This site posed a mixed chemical problem: a binder had to cover aromatic and aliphatic side chains while accommodating the carboxylates and exposed backbone around them. Burying nonpolar surface is generally favorable, but polar groups stripped of water need new partners. The target was an iron-sulfur cluster biosynthesis family protein from Lactobacillaceae.

Target sequence: MDIKITFDSEAAEILKNKKAANEAILLDLDDGVGMFSKVGQCSLDTSFRILLVEKDIDFKSDYSVEIDSNIDPIYIKASSDYIFTENITFRVRPNSQTLQMSSSAGLIDGTVNVEHIKKEEV

Starting minibinder, 65 residues: HLSPEEREFIISFLRRLIRYLEEFLRRFRRARKNNGKENDPRYRRIFFFVLNIILFLKRFIRRLQ

Predicted starting complex, target first:
Amino acid sequence: MDIKITFDSEAAEILKNKKAANEAILLDLDDGVGMFSKVGQCSLDTSFRILLVEKDIDFKSDYSVEIDSNIDPIYIKASSDYIFTENITFRVRPNSQTLQMSSSAGLIDGTVNVEHIKKEEV
Amino acid sequence: HLSPEEREFIISFLRRLIRYLEEFLRRFRRARKNNGKENDPRYRRIFFFVLNIILFLKRFIRRLQ
Repeated sequence: MDIKITFDSEAAEILKNKKAANEAILLDLDDGVGMFSKVGQCSLDTSFRILLVEKDIDFKSDYSVEIDSNIDPIYIKASSDYIFTENITFRVRPNSQTLQMSSSAGLIDGTVNVEHIKKEEV
Repeated sequence: HLSPEEREFIISFLRRLIRYLEEFLRRFRRARKNNGKENDPRYRRIFFFVLNIILFLKRFIRRLQ
């Protein structure tokens, strides 16, 4: 409920460099379901993605739950809310631009990619 | 190897299993709050363990599709 997502300084820098001012940040559990599961690509080996989505795309119909963070609000699908019981930390995976997602209980996902959602996805 | 019918049956079964595990975690989360055990390390480990099973099963279903 009152959990916070924290990006460490390196992770925050990567995200700030990739994110445009007119984009919102979604944390997506890529389970093959939802409005963005078929946009761009389907990665069979990843569980979570960070999606950068233009604010005028209507993502809130699916991603209706907002979580506080140290940069911008993070939106998740309501069906994923049970996952977020503890504060979440993102760090940069060594020698890459890929993020690692952890809680106090341990590593949740060691390979979290940052992807842009294109308006003109065909 | 696997027929389309066998694959669909397995996927359907795994999706049902995932739903049961997700419901378990929702009830487990509520029970932790009601019992004042939100920060109990043992409850945290159980939650984390089951969550990883769910994530594994979701990845496995994607490989079958």

All structures were computed, and each change was judged from the predicted interface rather than by measurement.

Two binder helices met the target. On the first, E22, L25 and R26 gathered around target Y82, while R29 and R32 reached target T85 and E86, respectively. On the second, F47, F48, L51 and L55 formed a nonpolar strip, flanked by salt bridges from R44, K58 and R62 to target E86, D31 and D30. Every change below was made in the binder, and each mutant was built from and compared with the best design so far.

## Mutant 1

Changing E to S at position 22, R to K at position 29 and R to K at position 62 made predicted binding far worse. The original residues had hydrogen-bonded to target Y82 and the backbones of D81 and D30, respectively. Shorter side chains may have missed these partners, but the mutant could not be placed reliably.

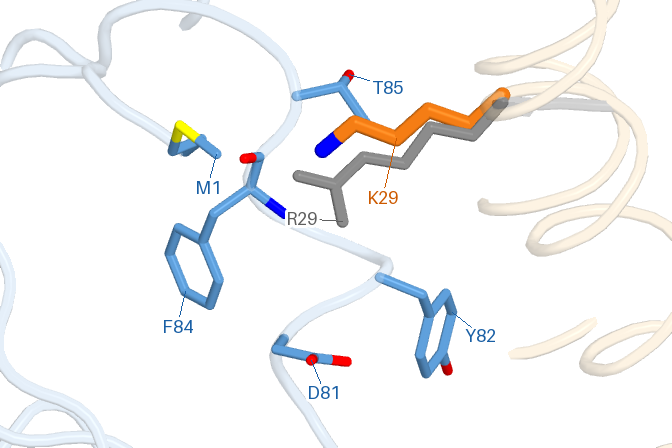
R to K at position 29, overlaid on the earlier pose near target D81 and T85, with the old side chain gray, the new one orange and target residues blue. Each close-up shows one of several predicted models, with close polar atoms joined by dashes; the text counts only contacts that most of the models share.

## Mutant 2

With L to M at position 25 and R to K at position 62, predicted binding was about the same. M25 still rested against target Y82, and K62 kept the salt bridge to target D30, though not the backbone hydrogen bond or packing. Similar chemistry apparently sufficed, but neither change was kept.

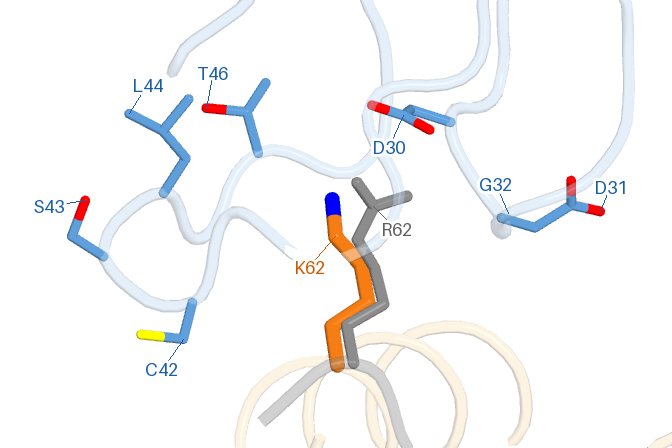
R to K at position 62, near target D30 and D31.

## Mutant 3

The mutant with L to I at position 25, L to P at position 55 and R to S at position 59 was predicted to bind far worse. No dependable complex emerged. L55 had covered target L29 and F48, and proline, which interrupts helical hydrogen bonding, was the likeliest of three suspects.

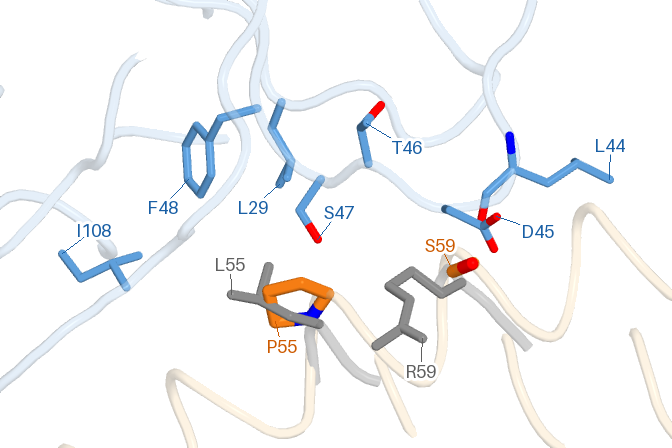
L to P at position 55 and R to S at position 59, overlaid on the earlier pose near target L29, T46 and F48.

## Mutant 4

Predicted binding worsened with R to A at position 26 and F to K at position 48. R26 had engaged target S79 and Y82, while binder F48 lay across target A105 to L107. The new geometry was uncertain; lost contacts or a partly buried charge could have contributed.

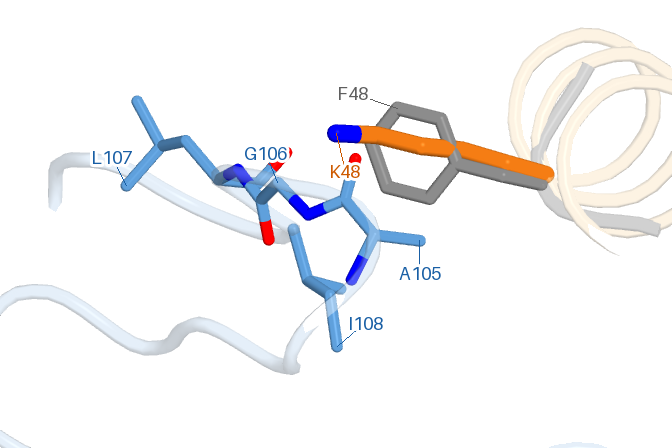
F to K at position 48, overlaid on the earlier pose near target A105 to I108.

## Mutant 5

R to H at position 29 and R to K at position 59 gave better predicted binding, and both were carried forward. H29 stayed against target T85 but lost the hydrogen bond to the D81 backbone, while binder R26 gained a salt bridge to target D81. K59 settled against target T46, which arginine had only grazed. Either gain could have helped.

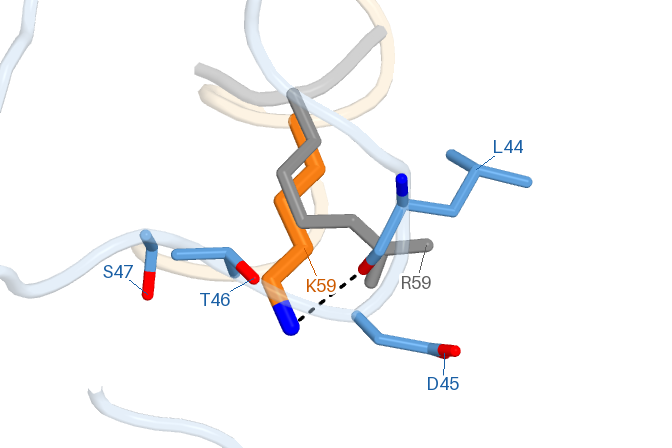
R to K at position 59, beside target L44 to S47.

## Mutant 6

Combining R to E at position 26, R to V at position 44 and L to M at position 51 left predicted binding far worse. The arginines had paired with target D81 and E86. Losing both positive charges and placing an acid near target D81 plausibly hurt, although the binder's placement was unresolved.

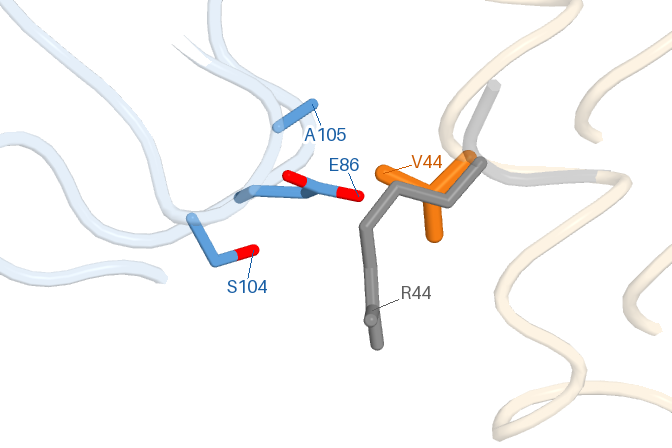
R to V at position 44, overlaid on the earlier pose near target E86 and A105.

## Mutant 7

This mutant carried R to Q at position 32, F to D at position 47 and R to Y at position 63, and was predicted to bind worse. It lacked the charge that had paired with target E86 and the ring that had covered target T85. Aspartate is costly to bury, but no trustworthy structure supported that explanation.

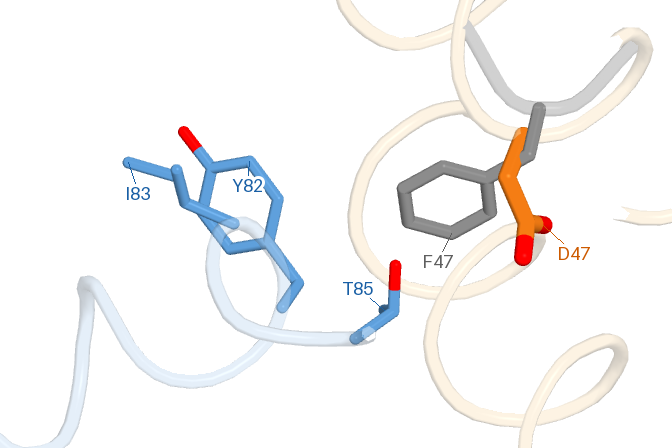
F to D at position 47, near target Y82, I83 and T85.

## Mutant 8

Modelled binding was far worse after L to D at position 55 and R to S at position 62. The new contacts were uncertain. A carboxylate probably suited target L29 and F48 poorly, and serine may have been too short to reach the target D30 backbone as arginine had.

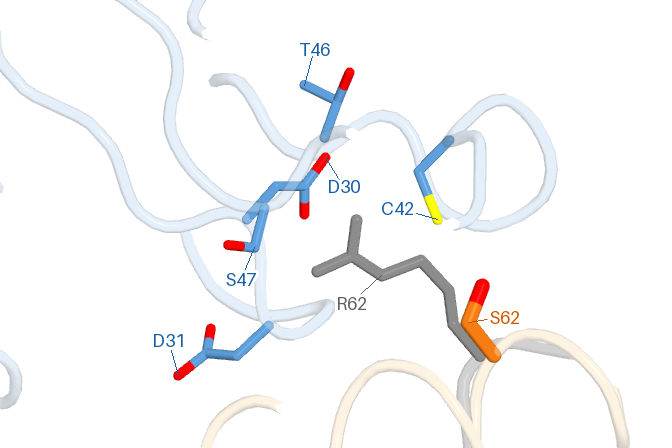
R to S at position 62, overlaid on the earlier pose near target D30 and D31.

## Mutant 9

Together, E to S at position 22, F to Y at position 48 and L to I at position 51 made predicted binding much worse. The old residues had met target Y82, A105 to L107, and I83, respectively. Without a credible complex, the shorter side chain, added hydroxyl and altered branching all remained possible causes.

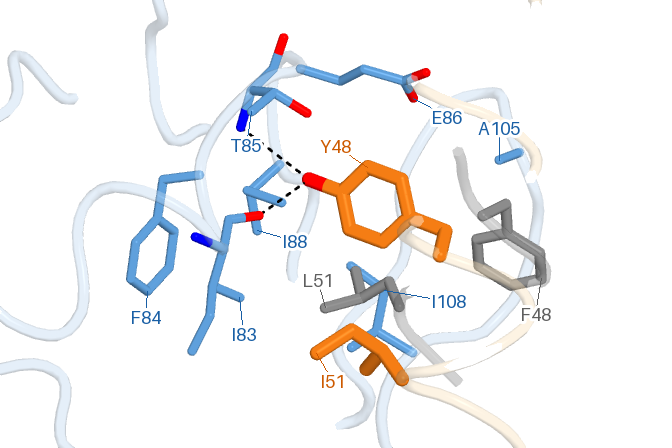
F to Y at position 48 and L to I at position 51, near target I83 and A105.

## Mutant 10

With F to W at position 48 and Q to R at position 65, the design was predicted to bind far worse. Q65 had only brushed target V39, so suspicion fell on fitting a larger ring against target A105 to L107. The model was too uncertain to confirm crowding.

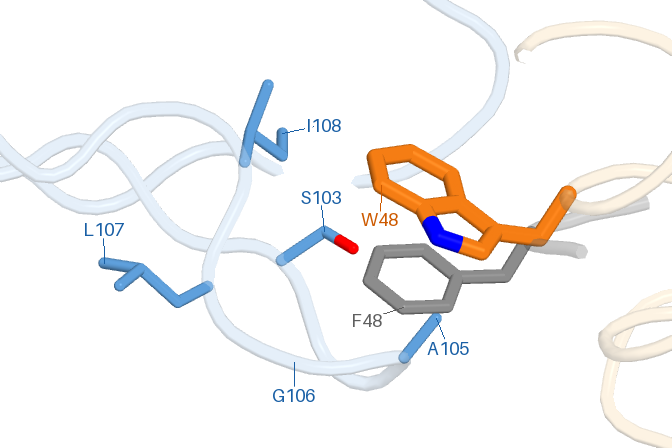
F to W at position 48, beside target A105 to I108.

## Mutant 11

E to F at position 22 and I to Y at position 54 sharply worsened predicted binding. E22 had hydrogen-bonded to target Y82, which I54 scarcely reached. Phenylalanine could not supply that bond, and two new rings may have crowded the area, though no reliable arrangement was found.

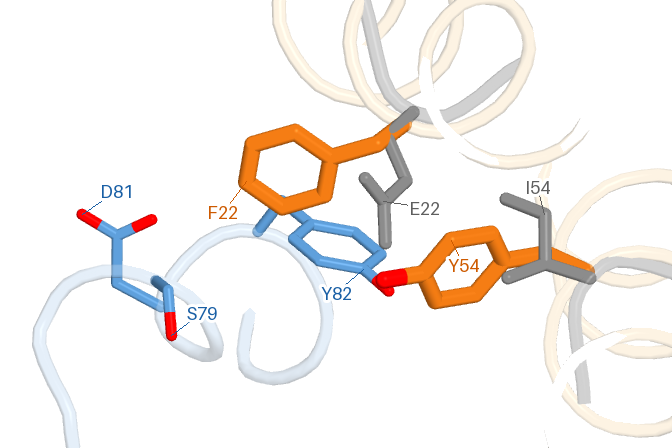
E to F at position 22 and I to Y at position 54, overlaid on the earlier pose near target Y82.

## Mutant 12

Changing R to W at position 44, L to M at position 51 and K to M at position 59 gave far worse predicted binding. The replaced residues had contacted target E86, I83 and T46, respectively. Removing two positive charges beside acidic loops may have mattered, but the new interface was undetermined.

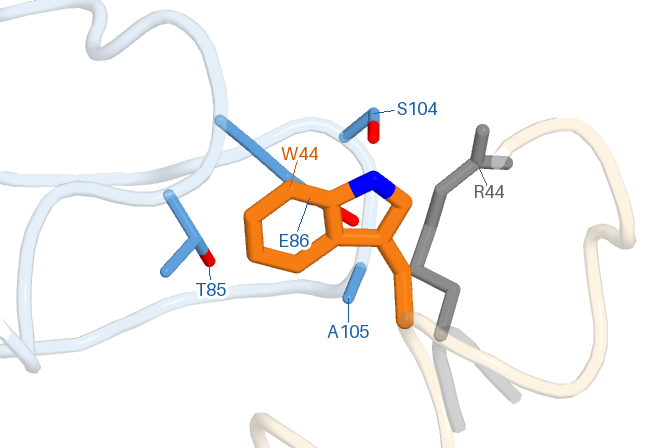
R to W at position 44, overlaid on the earlier pose near target E86 and A105.

## Mutant 13

The mutant with N to M at position 52, R to K at position 62 and Q to E at position 65 was predicted to bind far better, and became the best design so far. N52 had hardly met the target, whereas M52 made nonpolar contact with target I108. K62 kept the hydrogen bond to the target D30 backbone and added a salt bridge to D30, a hydrogen bond to the S43 backbone and packing against L44. E65 had no lasting partner.

The same lysine had brought no gain in mutant 2, so the benefit may have depended on M52 or on the combination.

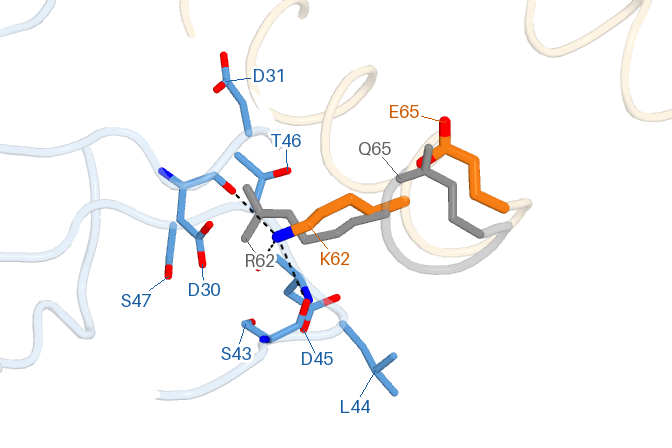
R to K at position 62 and Q to E at position 65, with target D30, S43 and L44.

## Mutant 14

Predicted binding became far worse with L to A at position 25, Y to S at position 43 and F to L at position 48. All three side chains shrank, probably reducing coverage of target Y82 and A105 to L107; Y43 had only skimmed target T85. The mutant's position on the target was unclear.

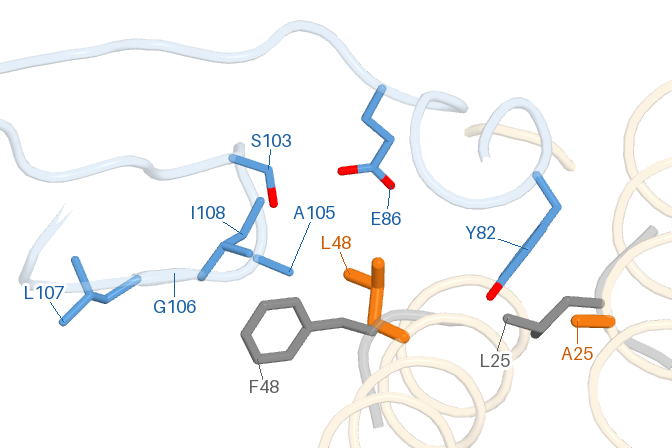
L to A at position 25 and F to L at position 48, with target Y82 and A105 to L107.

## Mutant 15

R to H at position 26 and F to M at position 47 also made predicted binding far worse. Packing on target Y82 and T85 survived, but H26 lost the salt bridge to target D81 and the hydrogen bond to the S79 backbone. Shorter, mostly neutral histidine seemed a poor substitute. Farther away, binder K62 lost its salt bridge to target D30.

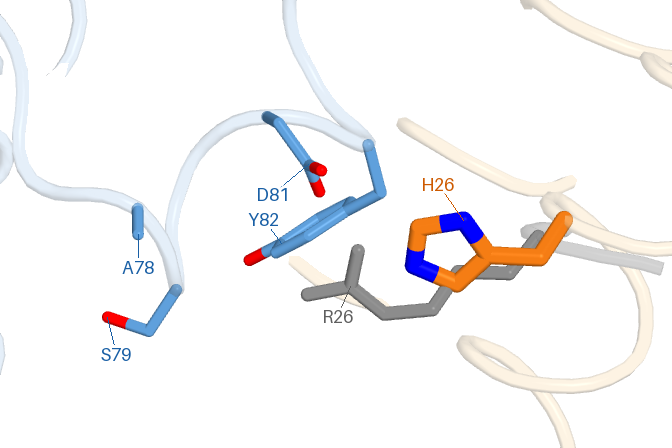
R to H at position 26, near target S79, D81 and Y82.

## Mutant 16

With R to K at position 44 and F to Q at position 48, the design was predicted to bind better, and both changes were kept. K44 still touched target E86 and hydrogen-bonded to S104, though the salt bridge disappeared. Q48 covered less of the target but stayed against A105 and hydrogen-bonded to the L107 backbone. A neutral amide may have suited this exposed backbone better than a ring.

Elsewhere, binder L55 traded target L29 for S47, binder K59 reached target D45, and binder R26 lost its bond to target S79.

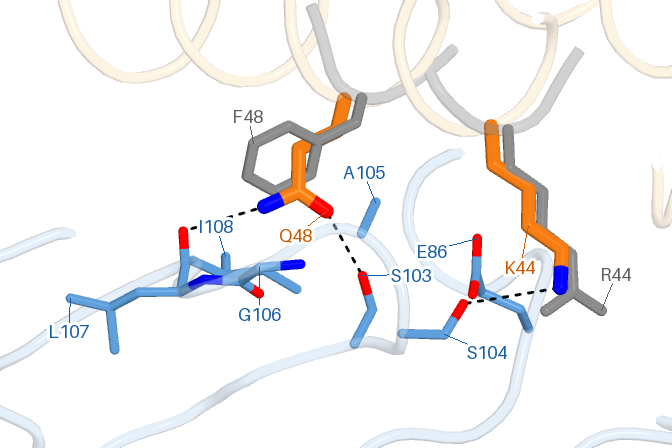
R to K at position 44 and F to Q at position 48, near target E86, S104 and L107.

## Mutant 17

After E to R at position 22 and K to S at position 58, computed binding was far worse. R22 lay against target Y82 without the former hydrogen bond, and S58 gave up both the packing on target L29 and the salt bridge to D31. Binder K62 also let go of target S43 and L44. New packing elsewhere apparently did not compensate.

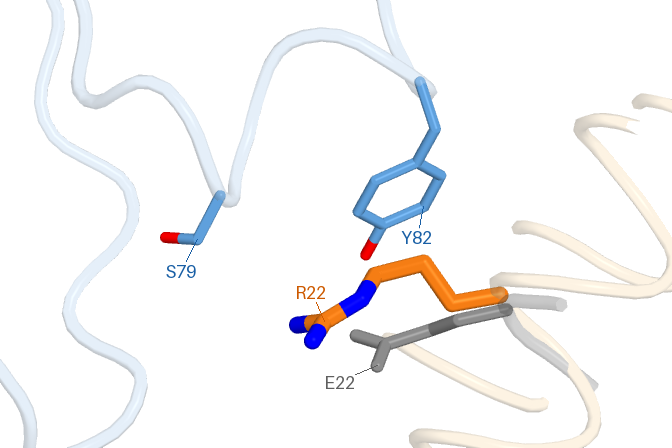
E to R at position 22, near target S79 and Y82.

## Mutant 18

F to Y at position 47 and Q to N at position 48 produced a mutant predicted to bind worse. Y47 stayed on target T85 and added a hydrogen bond to the Y82 backbone, but N48 lost the bond to target L107. Asparagine, one methylene shorter, probably lacked the reach, although neither change was tested alone.

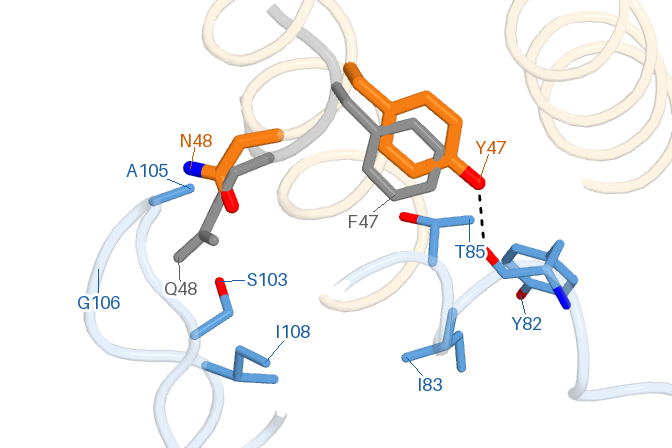
F to Y at position 47 and Q to N at position 48, near target Y82, T85 and A105.

## The resulting design

Mutant 16 was the best overall, carrying its own changes and those of mutants 5 and 13. It had a confidently modelled interface and was predicted to bind far better than the starting design.

Final sequence: HLSPEEREFIISFLRRLIRYLEEFLRRFHRARKNNGKENDPRYKRIFQFVLMIILFLKKFIKRLE

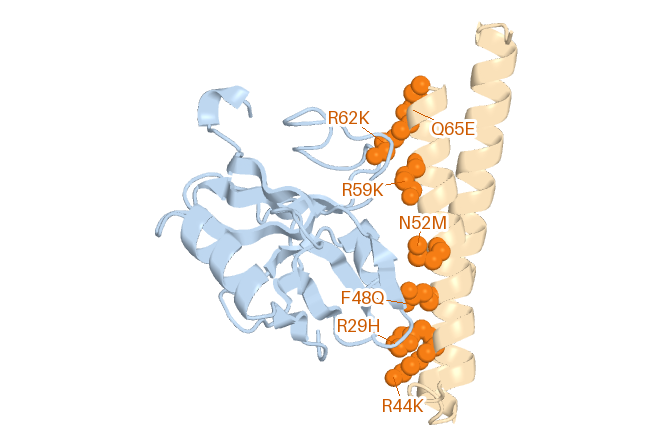
The final complex, with the target pale blue, the binder pale orange and side chains that differ from the start as orange spheres.

The predictions favored a nonpolar center bordered by long polar side chains. On the first helix, that meant a hydrogen-bonding E22 and leucine or methionine at position 25 against target Y82, with R26 paired to target D81. On the second, hydrophobic F47, L51, M52 and L55 covered target T85, I83, I108 and F48, while the amide of binder Q48 reached the target L107 backbone. Lysines at binder positions 44, 58, 59 and 62 suited the target's acidic loops.

The predictions disfavored acids at binder positions 26, 47 and 55, proline within the helix, and replacing E22 or the interface's long basic residues with small or aromatic ones, although H29 was accommodated. At position 48, only mutants with phenylalanine or glutamine held up. Because changes always came in groups, each preference remained an inference, but together they pointed to preserving the central packing and giving polar side chains the charge and length to meet their partners.